Designing a minibinder against a GCN5-related N-acetyltransferase

The binder covers a patch of a GCN5-related N-acetyltransferase from Alphaproteobacteria where strands, loops and a helix meet. The surface is rich in arginine, with aspartates and exposed hydrophobic side chains alongside. The binder has 94 residues and lays its second helix across this patch.

Target sequence: MPRKHCRIEAASVGDAERLADIRVEAMRPSLEAVGRFDPVRARERFLGSFVAAETRIIKVEEGIAGFFVVRRRSDHFYLDHLHVSPAFQGQGLGRLVVEDLKVEAVSAGLPIRLMALNVSPANAFYLSCGFRFVSQDALDTIYIWAPGA

Starting binder: NLKPVTSEEIKTLKNIALSAIRNYFKLPASMTEDELERKFERIIDEYEDIEHRRREHGHHHHLSDEDERNLAILRGLVEFIRRLLAELRARMAQ

Modelled complex:
Amino acid sequence: MPRKHCRIEAASVGDAERLADIRVEAMRPSLEAVGRFDPVRARERFLGSFVAAETRIIKVEEGIAGFFVVRRRSDHFYLDHLHVSPAFQGQGLGRLVVEDLKVEAVSAGLPIRLMALNVSPANAFYLSCGFRFVSQDALDTIYIWAPGA
Amino acid sequence: NLKPVTSEEIKTLKNIALSAIRNYFKLPASMTEDELERKFERIIDEYEDIEHRRREHGHHHHLSDEDERNLAILRGLVEFIRRLLAELRARMAQ
Repeated sequence: MPRKHCRIEAASVGDAERLADIRVEAMRPSLEAVGRFDPVRARERFLGSFVAAETRIIKVEEGIAGFFVVRRRSDHFYLDHLHVSPAFQGQGLGRLVVEDLKVEAVSAGLPIRLMALNVSPANAFYLSCGFRFVSQDALDTIYIWAPGA
Repeated sequence: NLKPVTSEEIKTLKNIALSAIRNYFKLPASMTEDELERKFERIIDEYEDIEHRRREHGHHHHLSDEDERNLAILRGLVEFIRRLLAELRARMAQ
């Protein structure tokens, strides 16, 4: 684990604008490549769906390195929208987030579920984190990680 | 002068919309509410993107085969959801 302080904090309502900027910039390269980047629409879409209570911020020292959404349900945690800013990529932050969430999952006795696009490199990442295949359709693969498995 | 939509009414509308998506797309019962919500959000986003491109470029812009298919599916889903919401509103008015 890196010796630099990486911490995960709950988002507040006041974080919405900063996180929208991070998400819009994270989406820019892929959307520009297909001519679909619209920063105003991307920002409005994020702000309209933002729920502070389900959003967690990844901090490295004094900077925001990324964020993710975790929803706790009666029978599982759902992990969504894990974003690491390009400046902080390649430092294992995504794995730290997953390992931190696994600690919560063990404590609660609940599995973690998520869905990834079939074409996304996220598939290989989550498999490397010990998630297992649940199901797949033409566009998406669903994964699960269960405590004690 | 209508009263604000309650959190229970929002939850009911959400459940109706999720059930409609599951039924329309023949999605398995094992798919959780979270996975359905993510598919629903993506379907709505795609519909909005297609409509935005159509308005911005007019009728010059040829939609891809995938965009045309997605738009047709989204129109059917939106029609279905509108009918369900109309029924819910009628029941709440009684």

All structures and binding effects here are computed rather than measured, so they may be mistaken. Each step changes the incumbent, the best design so far, and is judged against it.

Step 1. Q: Binder K39, in helix 2, rests against target M115 and forms salt bridges with target D137 and D140. What does K39M do?
A: It is predicted to destabilize the complex, and the starting design stays. The variant cannot be placed reliably on the target. Methionine keeps a long side chain but has no charge, so losing the attraction to the aspartates is the likely cost.

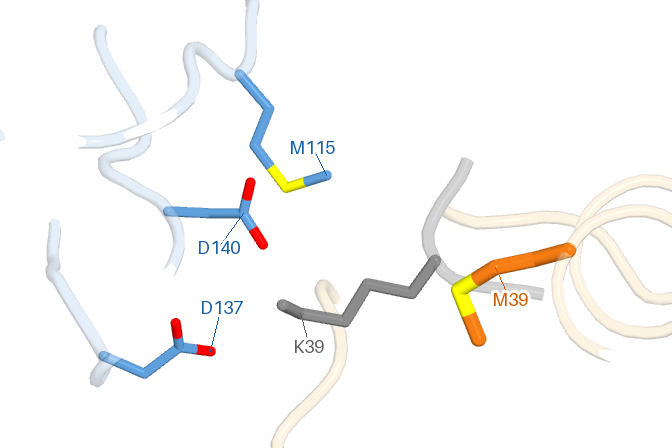
K39M overlaid on the incumbent's pose beside target M115, D137 and D140, with the old side chain gray, the new one orange and target residues blue. Dashes in these pictures mark polar contacts in a single prediction; the text goes by what most predictions agree on, which may be fewer bonds.

Step 2. Q: A turn along the helix, binder R42 lies against target L117 and pairs with target D140. How does R42M fare?
A: The prediction is a less stable complex, so the change is dropped. No dependable binding arrangement emerges. Methionine could suit a leucine neighbor, but it probably leaves D140 short of a polar partner.

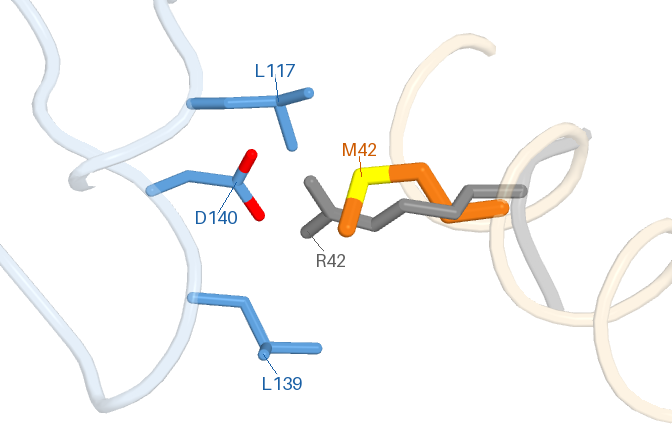
R42M with target L117, L139 and D140.

Step 3. Q: What if the same binder arginine, touching target L117 and D140, undergoes R42H?
A: This is predicted to stabilize the complex greatly, and the variant becomes the incumbent. H42 sits against both target residues and hydrogen-bonds to D140. Nearby, binder K39 settles against D140, while binder R38 gains a hydrogen bond to target H81 but nears the like charge of target R71. Binder D45 loses its close packing with target R45. The site seems to prefer a compact polar ring, with no need for arginine's salt bridge.

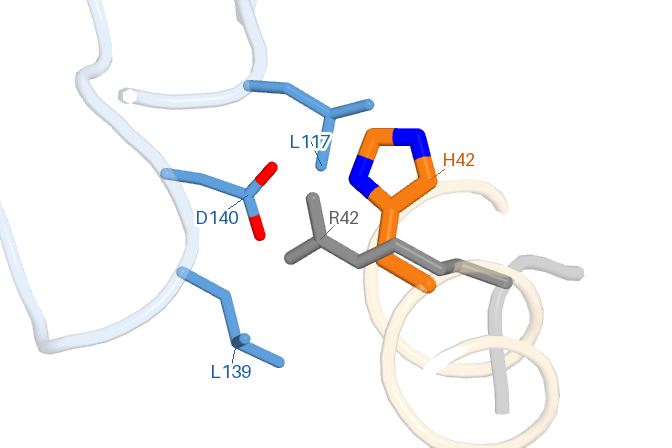
R42H with target L117, L139 and D140.

Step 4. Q: Binder R38 pairs with target D80, hydrogen-bonds to H81 and touches M115, close to the target's R23 and R71. Binder D45 forms salt bridges with target R41 and R45, and also lies against R41 with a backbone hydrogen bond. What follows from R38I with D45E?
A: A large destabilization is predicted, and neither change is kept. I38 contacts target Y78 and M115 but makes no polar bonds. E45 only grazes target R45, which now pairs with binder E48 and loses touch with binder E41. Lost polar bonding at either changed position could be responsible.

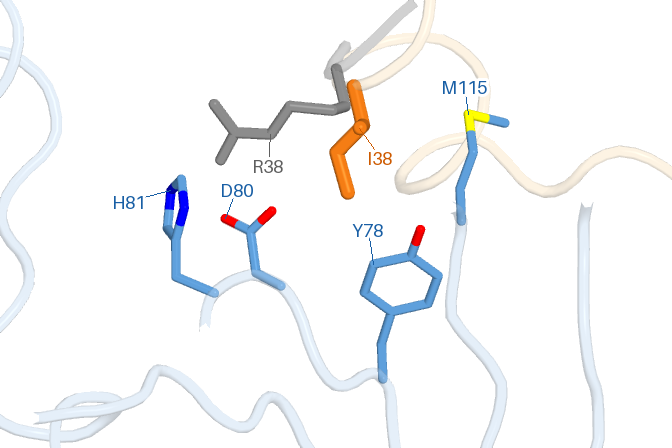
R38I with target Y78, D80, H81 and M115.

Step 5. Q: Binder E41, within helix 2, leans on target R45. What is the effect of E41P?
A: The complex is predicted to be much less stable, and the incumbent stands. The binder's placement becomes uncertain. Proline lacks the backbone NH that a helix needs, so it probably distorts the main binding helix.

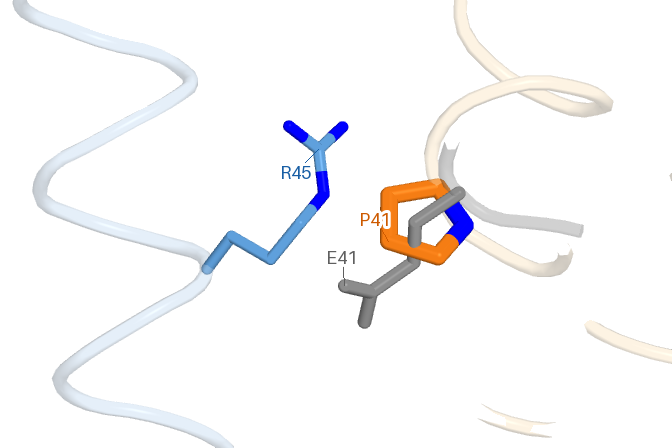
E41P with target R45.

Step 6. Q: Binder K39 bridges target D137 and D140, binder I43 brushes target L139, and binder D45 pairs with target R41 and R45. What happens with K39N, I43W and D45E together?
A: They are predicted to destabilize the complex severely and are discarded. With no trustworthy model of the interface, blame cannot be assigned. Removing the lysine's charge, adding a bulky ring and lengthening the aspartate could each contribute.

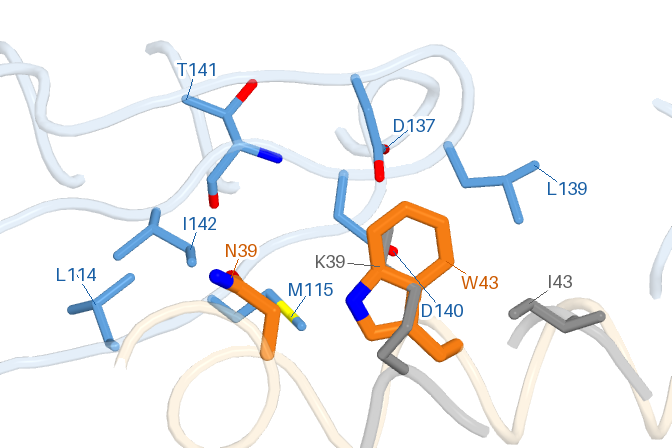
K39N and I43W overlaid on the incumbent's pose, with target residues including M115, D137, L139 and D140.

Step 7. Q: Binder R38 reaches target D80, H81 and M115, and binder K39 reaches the D137 and D140 pair. Binder E46 forms a salt bridge with target R36 and touches L139. How do R38Q, K39G and E46R fare?
A: Predicted stability falls sharply, so the incumbent remains. The variant finds no convincing position on the target. Glycine removes the lysine's contacts and tends to loosen helices, while R46 would face a positive residue. Both are plausible causes, and glutamine's own effect cannot be read here.

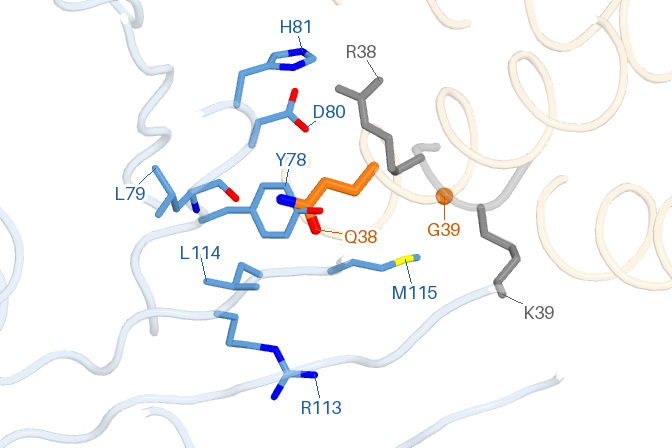
R38Q and K39G overlaid on the incumbent's pose, with target residues including Y78, D80, H81 and M115.

Step 8. Q: Binder K39 still pairs with target D137 and D140, and binder D49 pairs with target R36 and R41. What comes of K39T with D49Y?
A: The pair is predicted to destabilize the complex strongly and is not retained. Its contacts cannot be resolved with confidence. Each change removes a charge that complements the target, so either or both may matter.

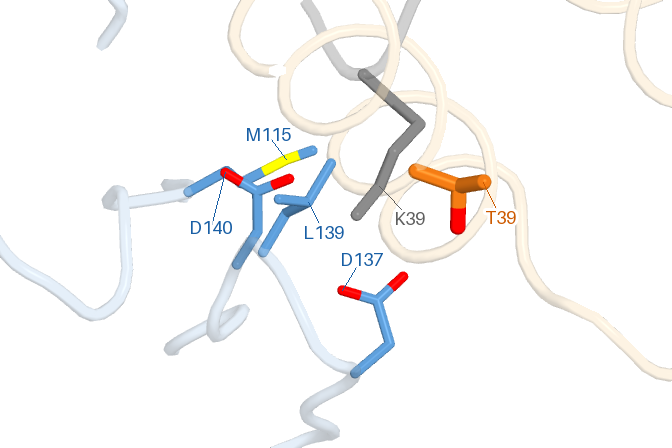
K39T overlaid on the incumbent's pose, with target M115, D137, L139 and D140.

Step 9. Q: Binder K11 in helix 1 and M92 in helix 3 make no lasting target contact. Binder R38 pairs with target D80 but sits near target R23 and R71. What do K11E, R38Q and M92E do?
A: Together they are predicted to stabilize the complex, and all enter the incumbent. Q38 hydrogen-bonds to target Y78 and the backbone of M115, and still rests against M115. Neither new glutamate holds a target contact. Glutamine may relieve repulsion while keeping polar bonds, but a more negative binder may also suit this arginine-rich surface, so the credit cannot be divided.

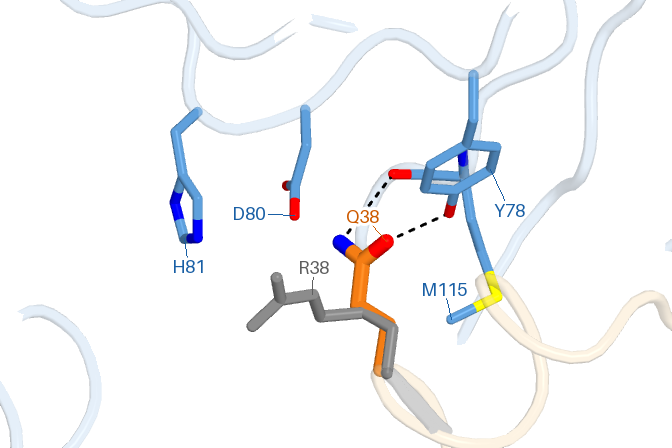
R38Q with target Y78, D80, H81 and M115.

Step 10. Q: Binder I43 has only a glancing contact with target L139, and binder L77, in helix 3, has no steady contact. What results from I43L with L77A?
A: A more stable complex is predicted, and both changes carry forward. L43 now nestles against L139, while A77 stays off the interface. Leucine's different branching plausibly improves the hydrophobic fit, though a contribution from A77 cannot be excluded.

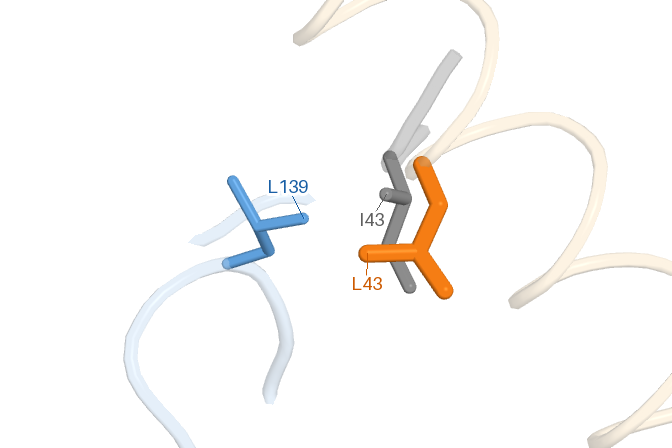
I43L with target L139.

Step 11. Q: Binder E41 touches target R45, whereas binder S19 in helix 1 and D65 in helix 3 have no regular target partner. What about S19A, E41D and D65A?
A: Predicted stability is essentially unchanged, and the incumbent is kept. D41 retains the contact with target R45 and adds a salt bridge, while the alanines stay clear. An extra salt bridge in a model need not bring a net gain.

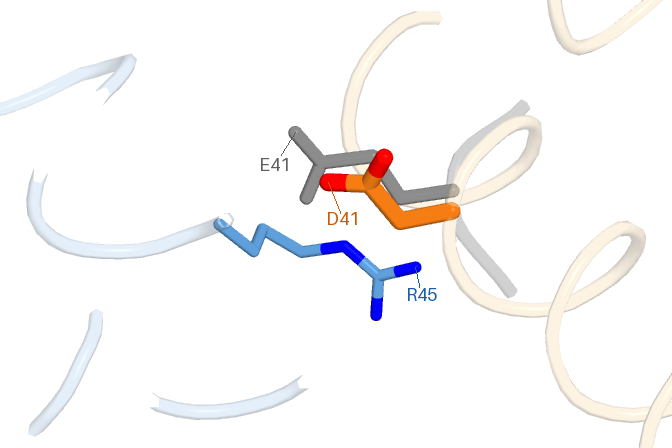
E41D with target R45.

Step 12. Q: Binder I44, in helix 2, just skims target R45. How does I44W turn out?
A: It is predicted to destabilize the complex markedly and is set aside. Yet W44 lies against target R45, and binder E48 gains a salt bridge to that arginine. These contacts do not explain the loss, although the large ring might strain the binder's own packing.

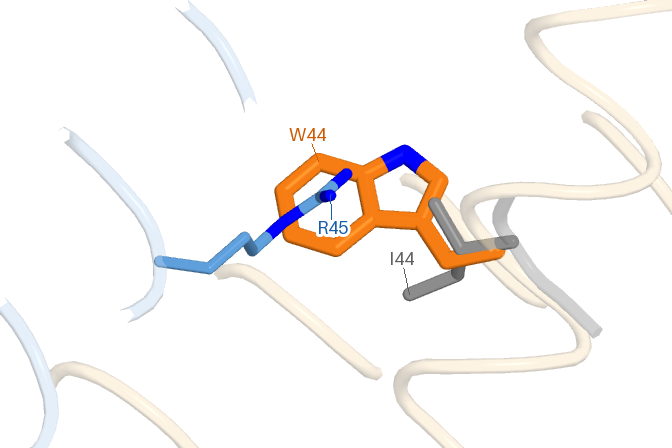
I44W with target R45.

Step 13. Q: Binder V5 sits in a loop near the start of the chain, without a steady target contact. What does V5A do?
A: It is predicted to leave stability about the same, so V5 stays. Alanine makes no lasting contact either, which probably explains the indifference.

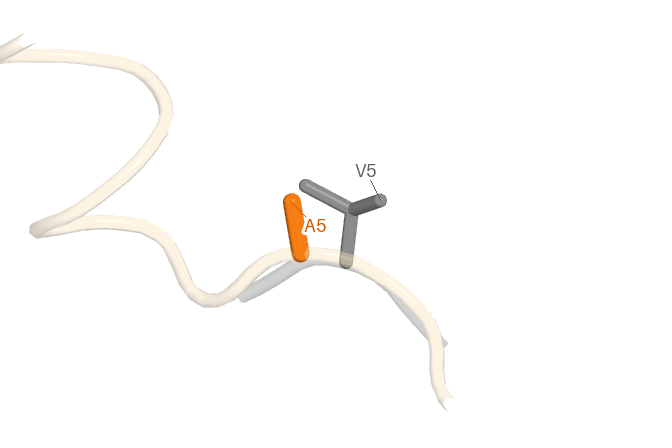
V5A, with no target residue near enough to draw.

Step 14. Q: Binder H59, in the loop after helix 2, has no persistent target partner. What is the result of H59S?
A: No appreciable shift in stability is predicted, and the incumbent holds. Serine likewise stays off the target, suggesting that this side chain matters little to the interface.

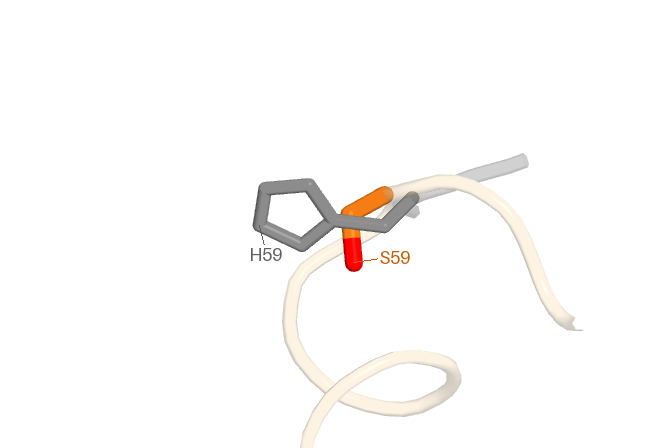
H59S, with no target residue close enough to show.

Step 15. Q: Binder E41 touches target R45, binder D45 pairs with target R41 and R45, and binder E46 meets target R36 and L139. What follows from E41P, D45N and E46Q?
A: The set is predicted to destabilize the complex greatly and is rejected. No reliable bound structure results. E41P alone was very costly in step 5 and may suffice here, although neutralizing the acids that face target arginines could add to the loss.

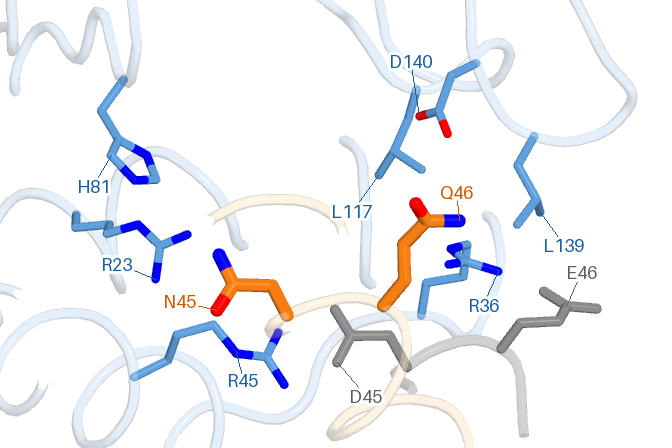
E46Q and D45N overlaid on the incumbent's pose, with target residues including R36, R45 and L139.

The best design overall is the incumbent from step 10, carrying K11E, R38Q, R42H, I43L, L77A and M92E. Its interface is confidently modelled, and the complex is predicted to be far more stable than at the start.

Final binder: NLKPVTSEEIETLKNIALSAIRNYFKLPASMTEDELEQKFEHLIDEYEDIEHRRREHGHHHHLSDEDERNLAILRGAVEFIRRLLAELRAREAQ

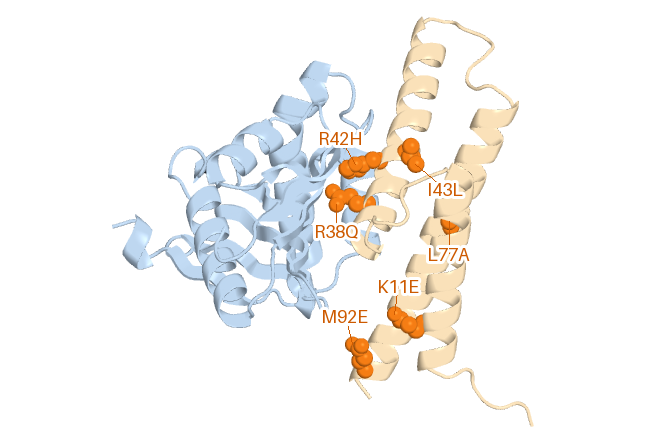
The whole final complex, with the target pale blue, the binder pale orange and side chains that differ from the start as orange spheres.

For this target, the predictions favor an unbroken helix 2 whose charges mirror the surface. Binder position 39 appears to need a long positive side chain for target D137 and D140, since every variant lacking the lysine fared worse. The clearest gain comes from histidine at binder position 42, against target L117 and D140. Polar, neutral glutamine at 38 and leucine at 43 are also favored, though each arrived with other changes.

Binder D45, E46, E48 and D49 supply the acids that meet target R36, R41 and R45. At the other end, binder D34 and E35 pair with target R71, R73 and R113, while binder M31 and T32 cover target I142 and H76, all untested here. The predictions argue against proline at binder position 41, tryptophan at 44 and methionine at 39 or 42. Less directly, they caution against lengthening binder D45 or removing the acids that face the target's arginines.